User: The target is the preprotein translocase subunit SecB from Listeria.

Target sequence: MKLELIAMTVNELNMVRVGYDDTKIGSEYSDVEIVEIDLADEGEGYFELIFKTGAQIDDLLYYSASIQAKIVAHEIDNETFESEITENIDEAAMPLFAKASQLLTNLSAEVSPIPQIVLFSANYDDSQD

Starting minibinder sequence: SSSSSEERERRRRNRRALRRIIKLVLSIAEEIRDEALEAGDERSIKLGSAAIMALANLVQEAIASSEIDEEEVLEKIREIVELYKELAAQ

Predicted starting complex, target first:
């Protein structure tokens, strides 16, 4: 199975400074969801992913983002397509992680004197694999 | 035995390499940030910011890549850090 990203949309991009009282502005989350799966010509499929994330960086910043991508899959087995995407969803979402990382890191340079690197591949649980 | 098995192993190696690169970049970026903020002048902040952004862009490209050459990425990290140190020492 080979994946080709054909479209990417930023549905939400937000970063705010945290107040003096240390209260979180929002909840913490990092989720990838499959929002559409379609089979097309033989050996080809389409699906869409949404990556949604929100987190606080120390007592300084809260951010949130929602990125959606449309992906074409080539060289697929029609019978196993959905299960392969589900089992490898984090790999399929790598472009969304990269985009979110880029946007939020860039945005941090506007909100603080020096950038804060935000990387979503780092949310991987080390106890896995 | 199948190409599916070899592809899974390749992806696992890529994930491990990417994880090592991310940990290294975050450590280096934190050090650069601390040095630049301690110096505090406009030039030091701009140099630190540029170096941090170069490191971030490098990792973001690696995250988006289907295949990672860890040695090549590490060499680019070294080049960014060496240039930063050279300019900061002026």

Advisor: All structures and outcomes here come from computer prediction, and none has been tested by experiment.

User: What does the first step, R33M in the binder, do?

Advisor: Computed binding falls sharply relative to the starting design, our reference. R33, in helix 1, lies against target I114 and Q116 and hydrogen-bonds to Q116 and the backbone of P115. Methionine cannot make those bonds, and the prediction no longer places the binder reliably. They may be an important anchor in this design.

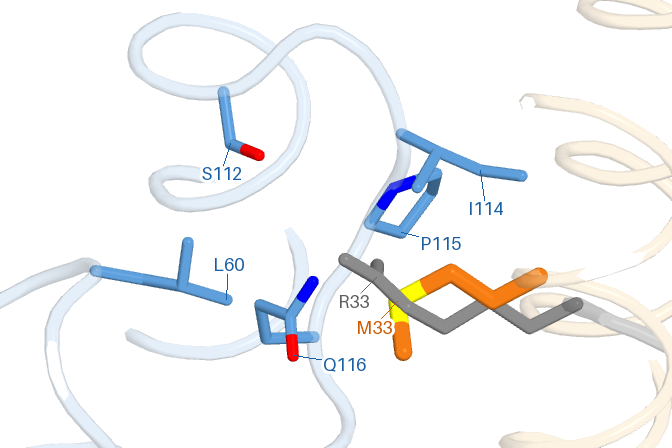
R33M beside target I114, P115 and Q116, with the old side chain in gray, the new one in orange and target residues in blue. The close-ups each come from a single predicted structure, whose polar contacts are dashed; the text counts only contacts that most of the models share.

User: What about I63T, in helix 2?

Advisor: Computed binding holds level, so the reference stays. I63 rests on target A98, whereas the smaller, more polar threonine only grazes M94 and A98. Binder R33 also picks up a salt bridge to target D58, which could mask a small loss.

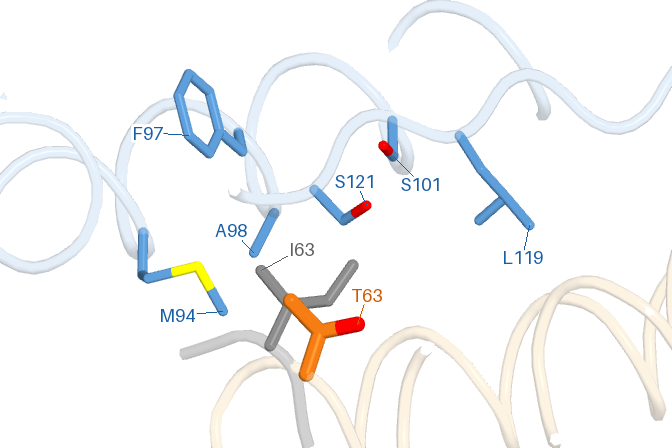
I63T with target M94, F97 and A98.

User: And S49V?

Advisor: It lowers computed binding. S49 sits in helix 2 against target P115, and valine touches I114 as well. Elsewhere, binder R15 loses its salt bridge to target E91. A branched side chain may crowd the target loop here and shift the binder.

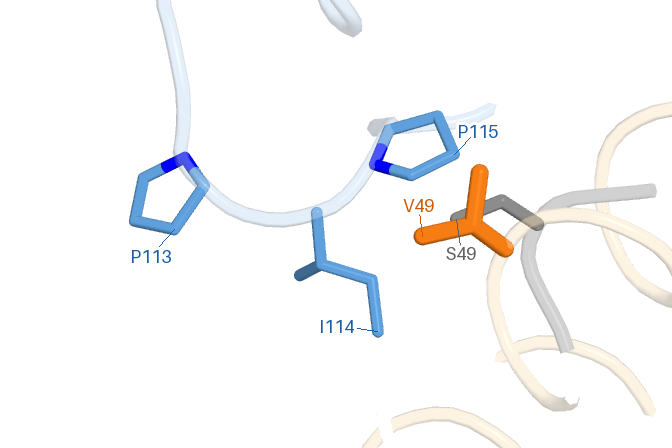
S49V next to target P113, I114 and P115.

User: How do L37Y and V59F fare together?

Advisor: Computed binding goes down. Position 37 in helix 1 still meets target I114, and position 59 in helix 2 still meets L119, so the rings find no new partners. Their bulk may fit poorly, but this step cannot tell us which mutation is responsible.

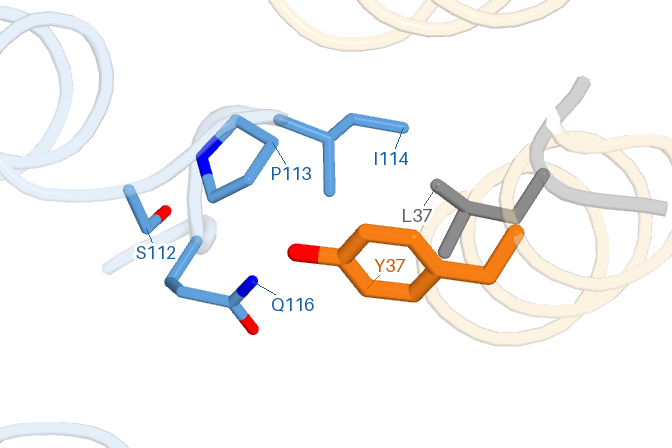
L37Y with target P113, I114 and Q116.

User: What happens with M53L?

Advisor: There is no real change in computed binding. M53 reaches from helix 2 to target T105 and P115, while the shorter leucine keeps only P115. Hydrophobic contact with the proline seems sufficient.

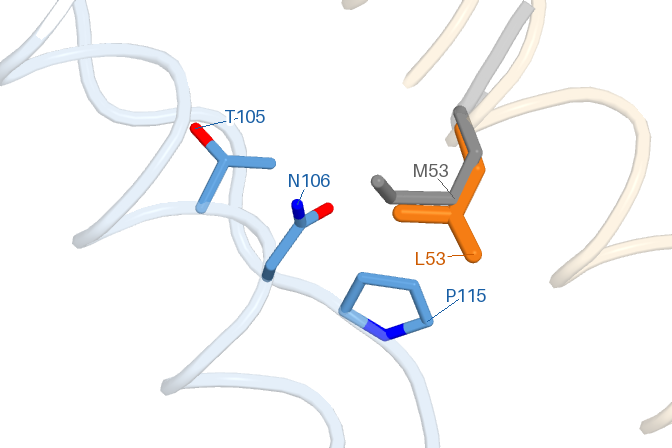
M53L near target T105, N106 and P115.

User: And I45V?

Advisor: Computed binding stays about where it is. I45, in helix 2, just brushes target P113 and I114, and valine settles against I114. Either hydrophobic side chain appears to serve at this edge of the interface.

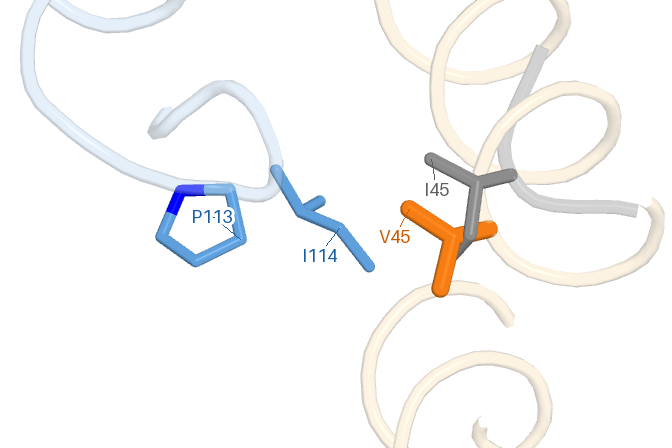
I45V alongside target P113 and I114.

User: Next is S3L, in the binder's N-terminal loop.

Advisor: Computed binding goes up, and this design becomes the reference. Serine has no lasting contact with the target, whereas leucine lightly touches target N88. Binder R15 also comes to lie against target A122. Leucine may help seat this end of the binder, though such modest contacts do not fully explain the gain.

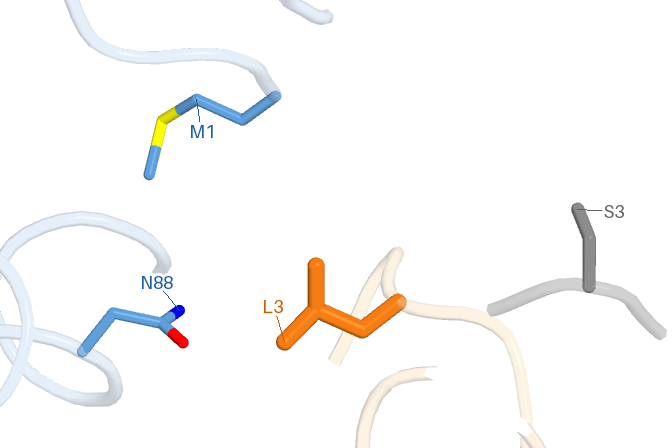
S3L with target M1 and N88, the old binder superimposed on the new pose.

User: With L3 in place, what does S49R do?

Advisor: It brings computed binding down. Arginine keeps serine's contact with target P115, and also reaches A109 and hydrogen-bonds to its backbone, while binder I45 meets target P113. As with valine, added contacts come with a poorer result, which suggests that a larger residue here carries a cost.

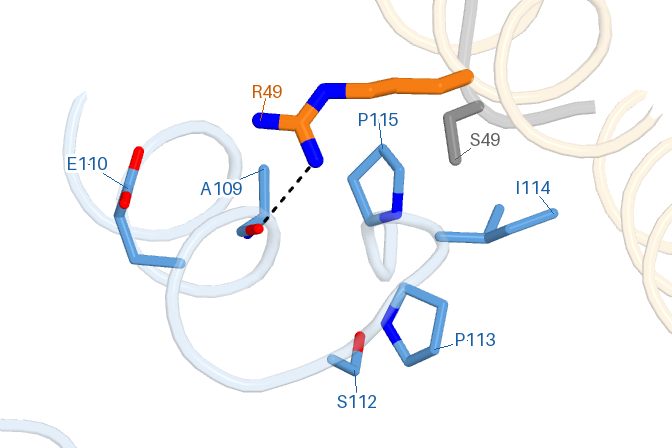
S49R among target A109, P113, I114 and P115.

User: How about Q60I?

Advisor: Computed binding rises sharply, making this the new reference. Q60, in helix 2, lies against target S101 and Q102 without a hydrogen bond to either. Isoleucine keeps those neighbors and adds A98 and L119. The likely benefit is that a nonpolar side chain replaces an amide that is costly to bury, and fills the space between the target's helix and its loop.

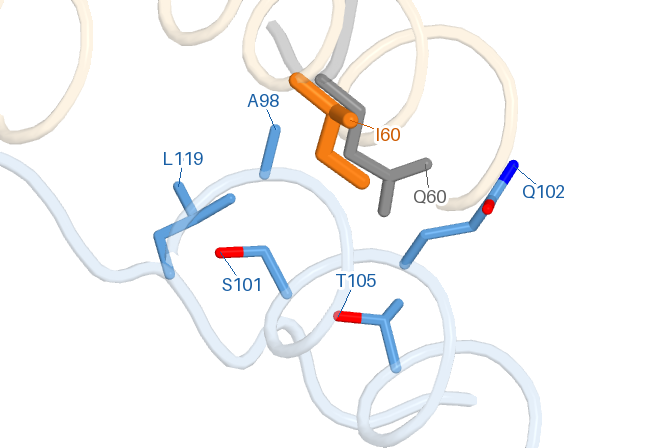
Q60I surrounded by target A98, S101, Q102 and L119.

User: What about its neighbor, with V59P?

Advisor: Computed binding is essentially unchanged, so V59 stays. Proline touches target L119 just as valine does, although binder R10 and R11 lose their salt bridges to target E91. Proline usually strains a helix, and the contacts do not explain why it is tolerated here.

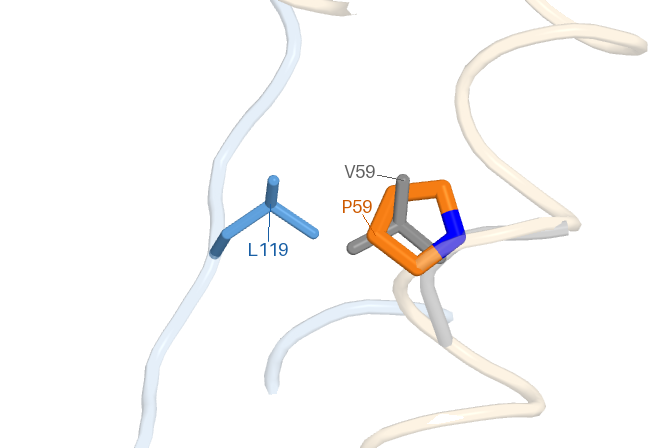
V59P beside target L119.

User: Suppose R33W is combined with I60Q.

Advisor: Computed binding drops a long way. In the reference, R33 touches target I114, and I60 contacts A98, S101, Q102 and L119. With both mutations there is no dependable bound structure to inspect. Restoring glutamine undoes a large gain and probably contributes, but the effect of tryptophan cannot be separated out.

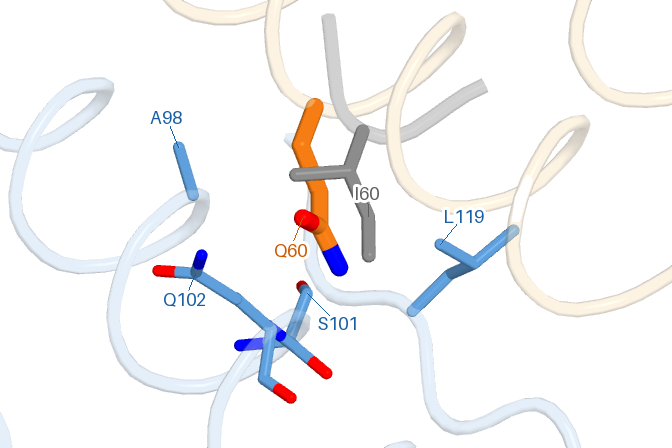
I60Q with target A98, S101, Q102 and L119.

User: And A29I, in helix 1?

Advisor: That mutation reduces computed binding. Both residues contact target I117. Binder R33 regains its hydrogen bond to the backbone of target P115, but binder I22 leaves target L119, and the salt bridges from R10 and R11 to target E91 disappear. The extra bulk may prop helix 1 away from its usual seat.

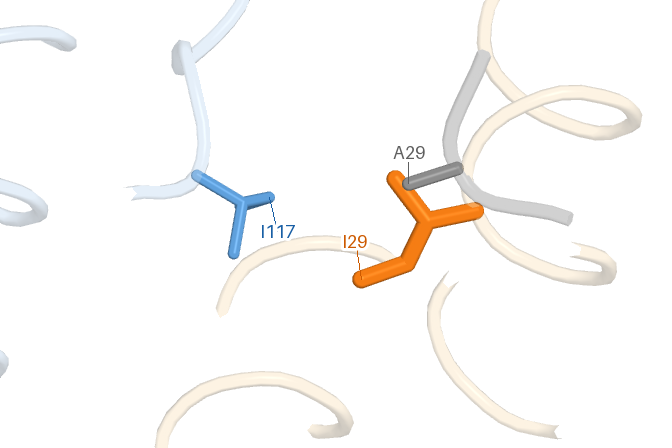
A29I facing target I117.

User: What does S49M give?

Advisor: Computed binding declines. Methionine touches target P115, as serine does, while target I114 gains binder I45 as a partner and loses I52. Branched, charged and flexible nonpolar replacements have all done worse than serine, so size is the likeliest common problem.

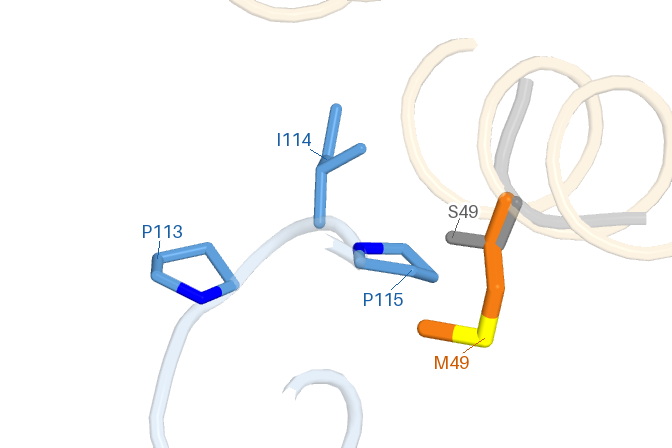
S49M close to target P113, I114 and P115.

User: How does L3I compare?

Advisor: It makes little difference to computed binding, and L3 is retained. In the current reference, leucine rests against target E87, and isoleucine touches both E87 and N88. Binder E7 also ends up near target E91, a pairing of like charges that might offset the added contact.

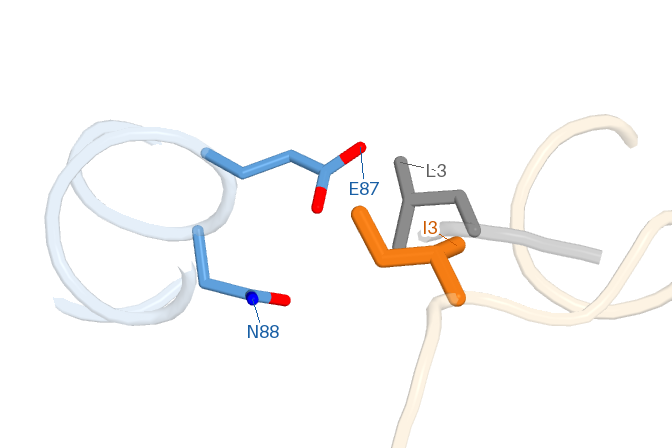
L3I with target E87 and N88.

User: What about I22K together with R33M?

Advisor: Computed binding goes up, and both mutations enter the reference. I22, in helix 1, lies against target L119, whereas lysine hydrogen-bonds to S121. Binder L26 and I63 now contact L119, so that hydrophobic residue stays covered. M33 keeps arginine's contact with target I114.

R33M alone is very damaging in the starting design, where arginine hydrogen-bonds to the target loop. Just before this step, R33 lacks those bonds, so there may be less to lose, and I60 may help hold the binder in place. Neither mutation can be credited alone.

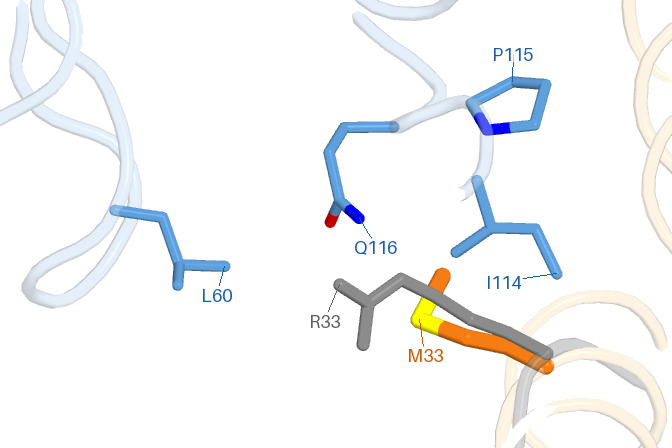
R33M near target I114, P115 and Q116.

User: Next come L37I and I52A together.

Advisor: Computed binding goes down. Position 37 keeps its contact with target I114. I52, in helix 2, lies against target I114 and I117, but alanine only skims I117. Binder K22 and I60 gain contact with target L119, while L3 and R8 lose target E87 and R15 loses A122. A gap left by I52 is a plausible cause, though L37I may share in the loss.

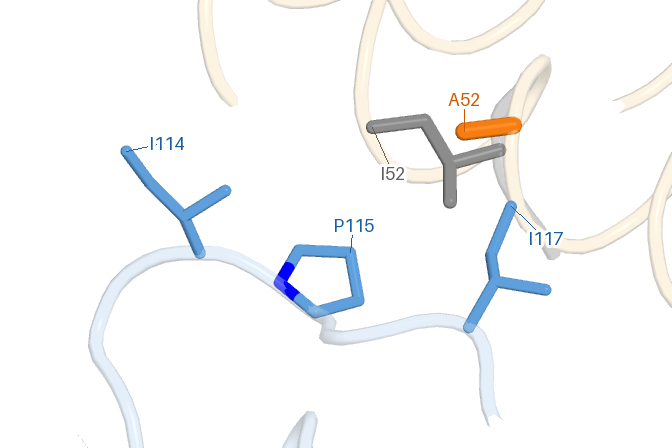
I52A with target I114, P115 and I117.

User: And R11D with M53S?

Advisor: The fall in computed binding is large. R11, in helix 1, hydrogen-bonds to target N88 and forms a salt bridge with E91, whereas aspartate puts a negative charge beside that glutamate. M53 contacts target T105, N106 and P115, while serine hardly reaches P115. Binder L3, R16 and I63 also lose their contacts with target E87, Y124 and L119, respectively. Repulsion and lost packing could both contribute.

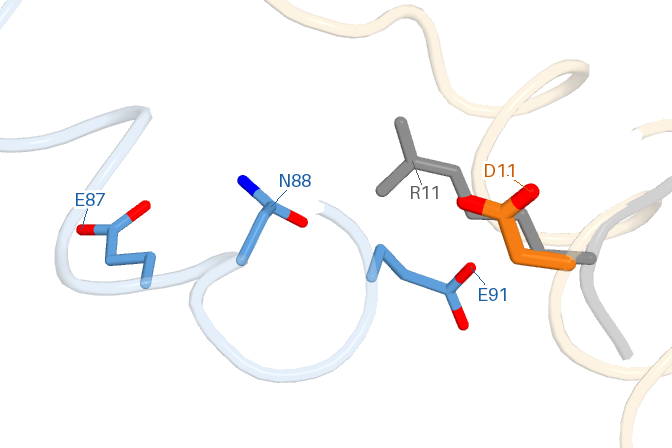
R11D near target E87, N88 and E91.

User: What does L26F do?

Advisor: Computed binding remains much the same, so leucine stays. Both side chains reach from helix 1 to target I117 and L119, suggesting that there is room for a ring but no advantage to it. Binder R11 loses its salt bridge to target E91 without an evident net penalty.

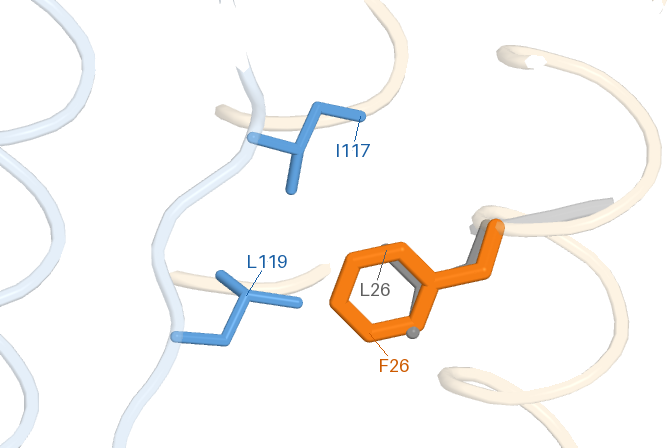
L26F against target I117 and L119.

User: And M53Y?

Advisor: Computed binding neither rises nor falls appreciably, and the reference stands. Tyrosine keeps target P115 but gives up T105 and N106, while binder L18 gains contact with target S121 and K22 with L119. As with leucine, a sizable side chain against P115 appears to be enough.

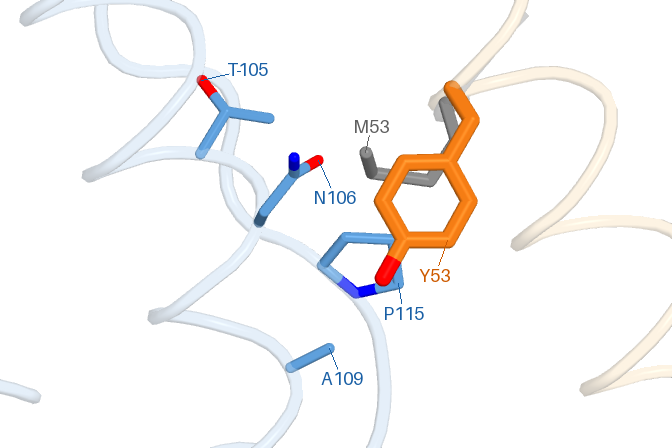
M53Y among target T105, N106, A109 and P115.

User: Which design comes out best overall?

Advisor: The one carrying S3L, I22K, R33M and Q60I. Its computed binding is far above that of the starting design, and its interface is predicted with confidence.

Final sequence: SSLSSEERERRRRNRRALRRIKKLVLSIAEEIMDEALEAGDERSIKLGSAAIMALANLVIEAIASSEIDEEEVLEKIREIVELYKELAAQ

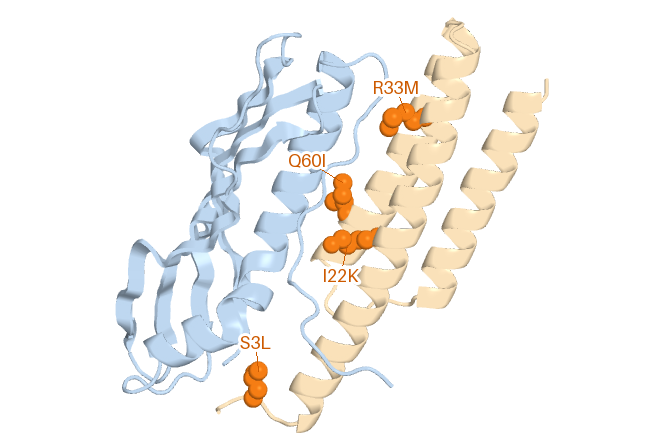
The whole final complex, with the target in pale blue, the binder in pale orange and the side chains that differ from the start as orange spheres.

User: So what does this target want from a binder?

Advisor: The predictions favor hydrophobic cover for the target loop that runs through I114, P115, I117 and L119. Binder L26, A29, M33 and L37 supply it from helix 1, and I52, M53, A56, V59 and I63 from helix 2. The clearest single gain comes from isoleucine in place of glutamine at binder position 60, against target A98, S101 and Q102.

Size has to suit each position. The predictions favor keeping binder positions 29 and 49 small, and are consistent with a need for a substantial nonpolar side chain at 52. Position 53 accepts methionine, leucine or tyrosine, and 26 accepts leucine or phenylalanine. Rings at 37 and 59 together do worse.

Around that core, the favored design directs R8, R10, R11 and R15 at the target's acidic E87 and E91, and R15, R16 and R19 at target Y124. Binder K22 hydrogen-bonds to target S121, and leucine or isoleucine at position 3 sits by target E87. Some of the salt bridges can be lost with little change in computed binding, so the overall positive charge may matter more than any one pair.

The predictions argue for avoiding an acidic residue beside target E91 and the trimming of side chains that cover the loop, though both cautions rest on paired mutations. They also argue against removing R33 while it still hydrogen-bonds to the loop and the rest of the interface has not been improved.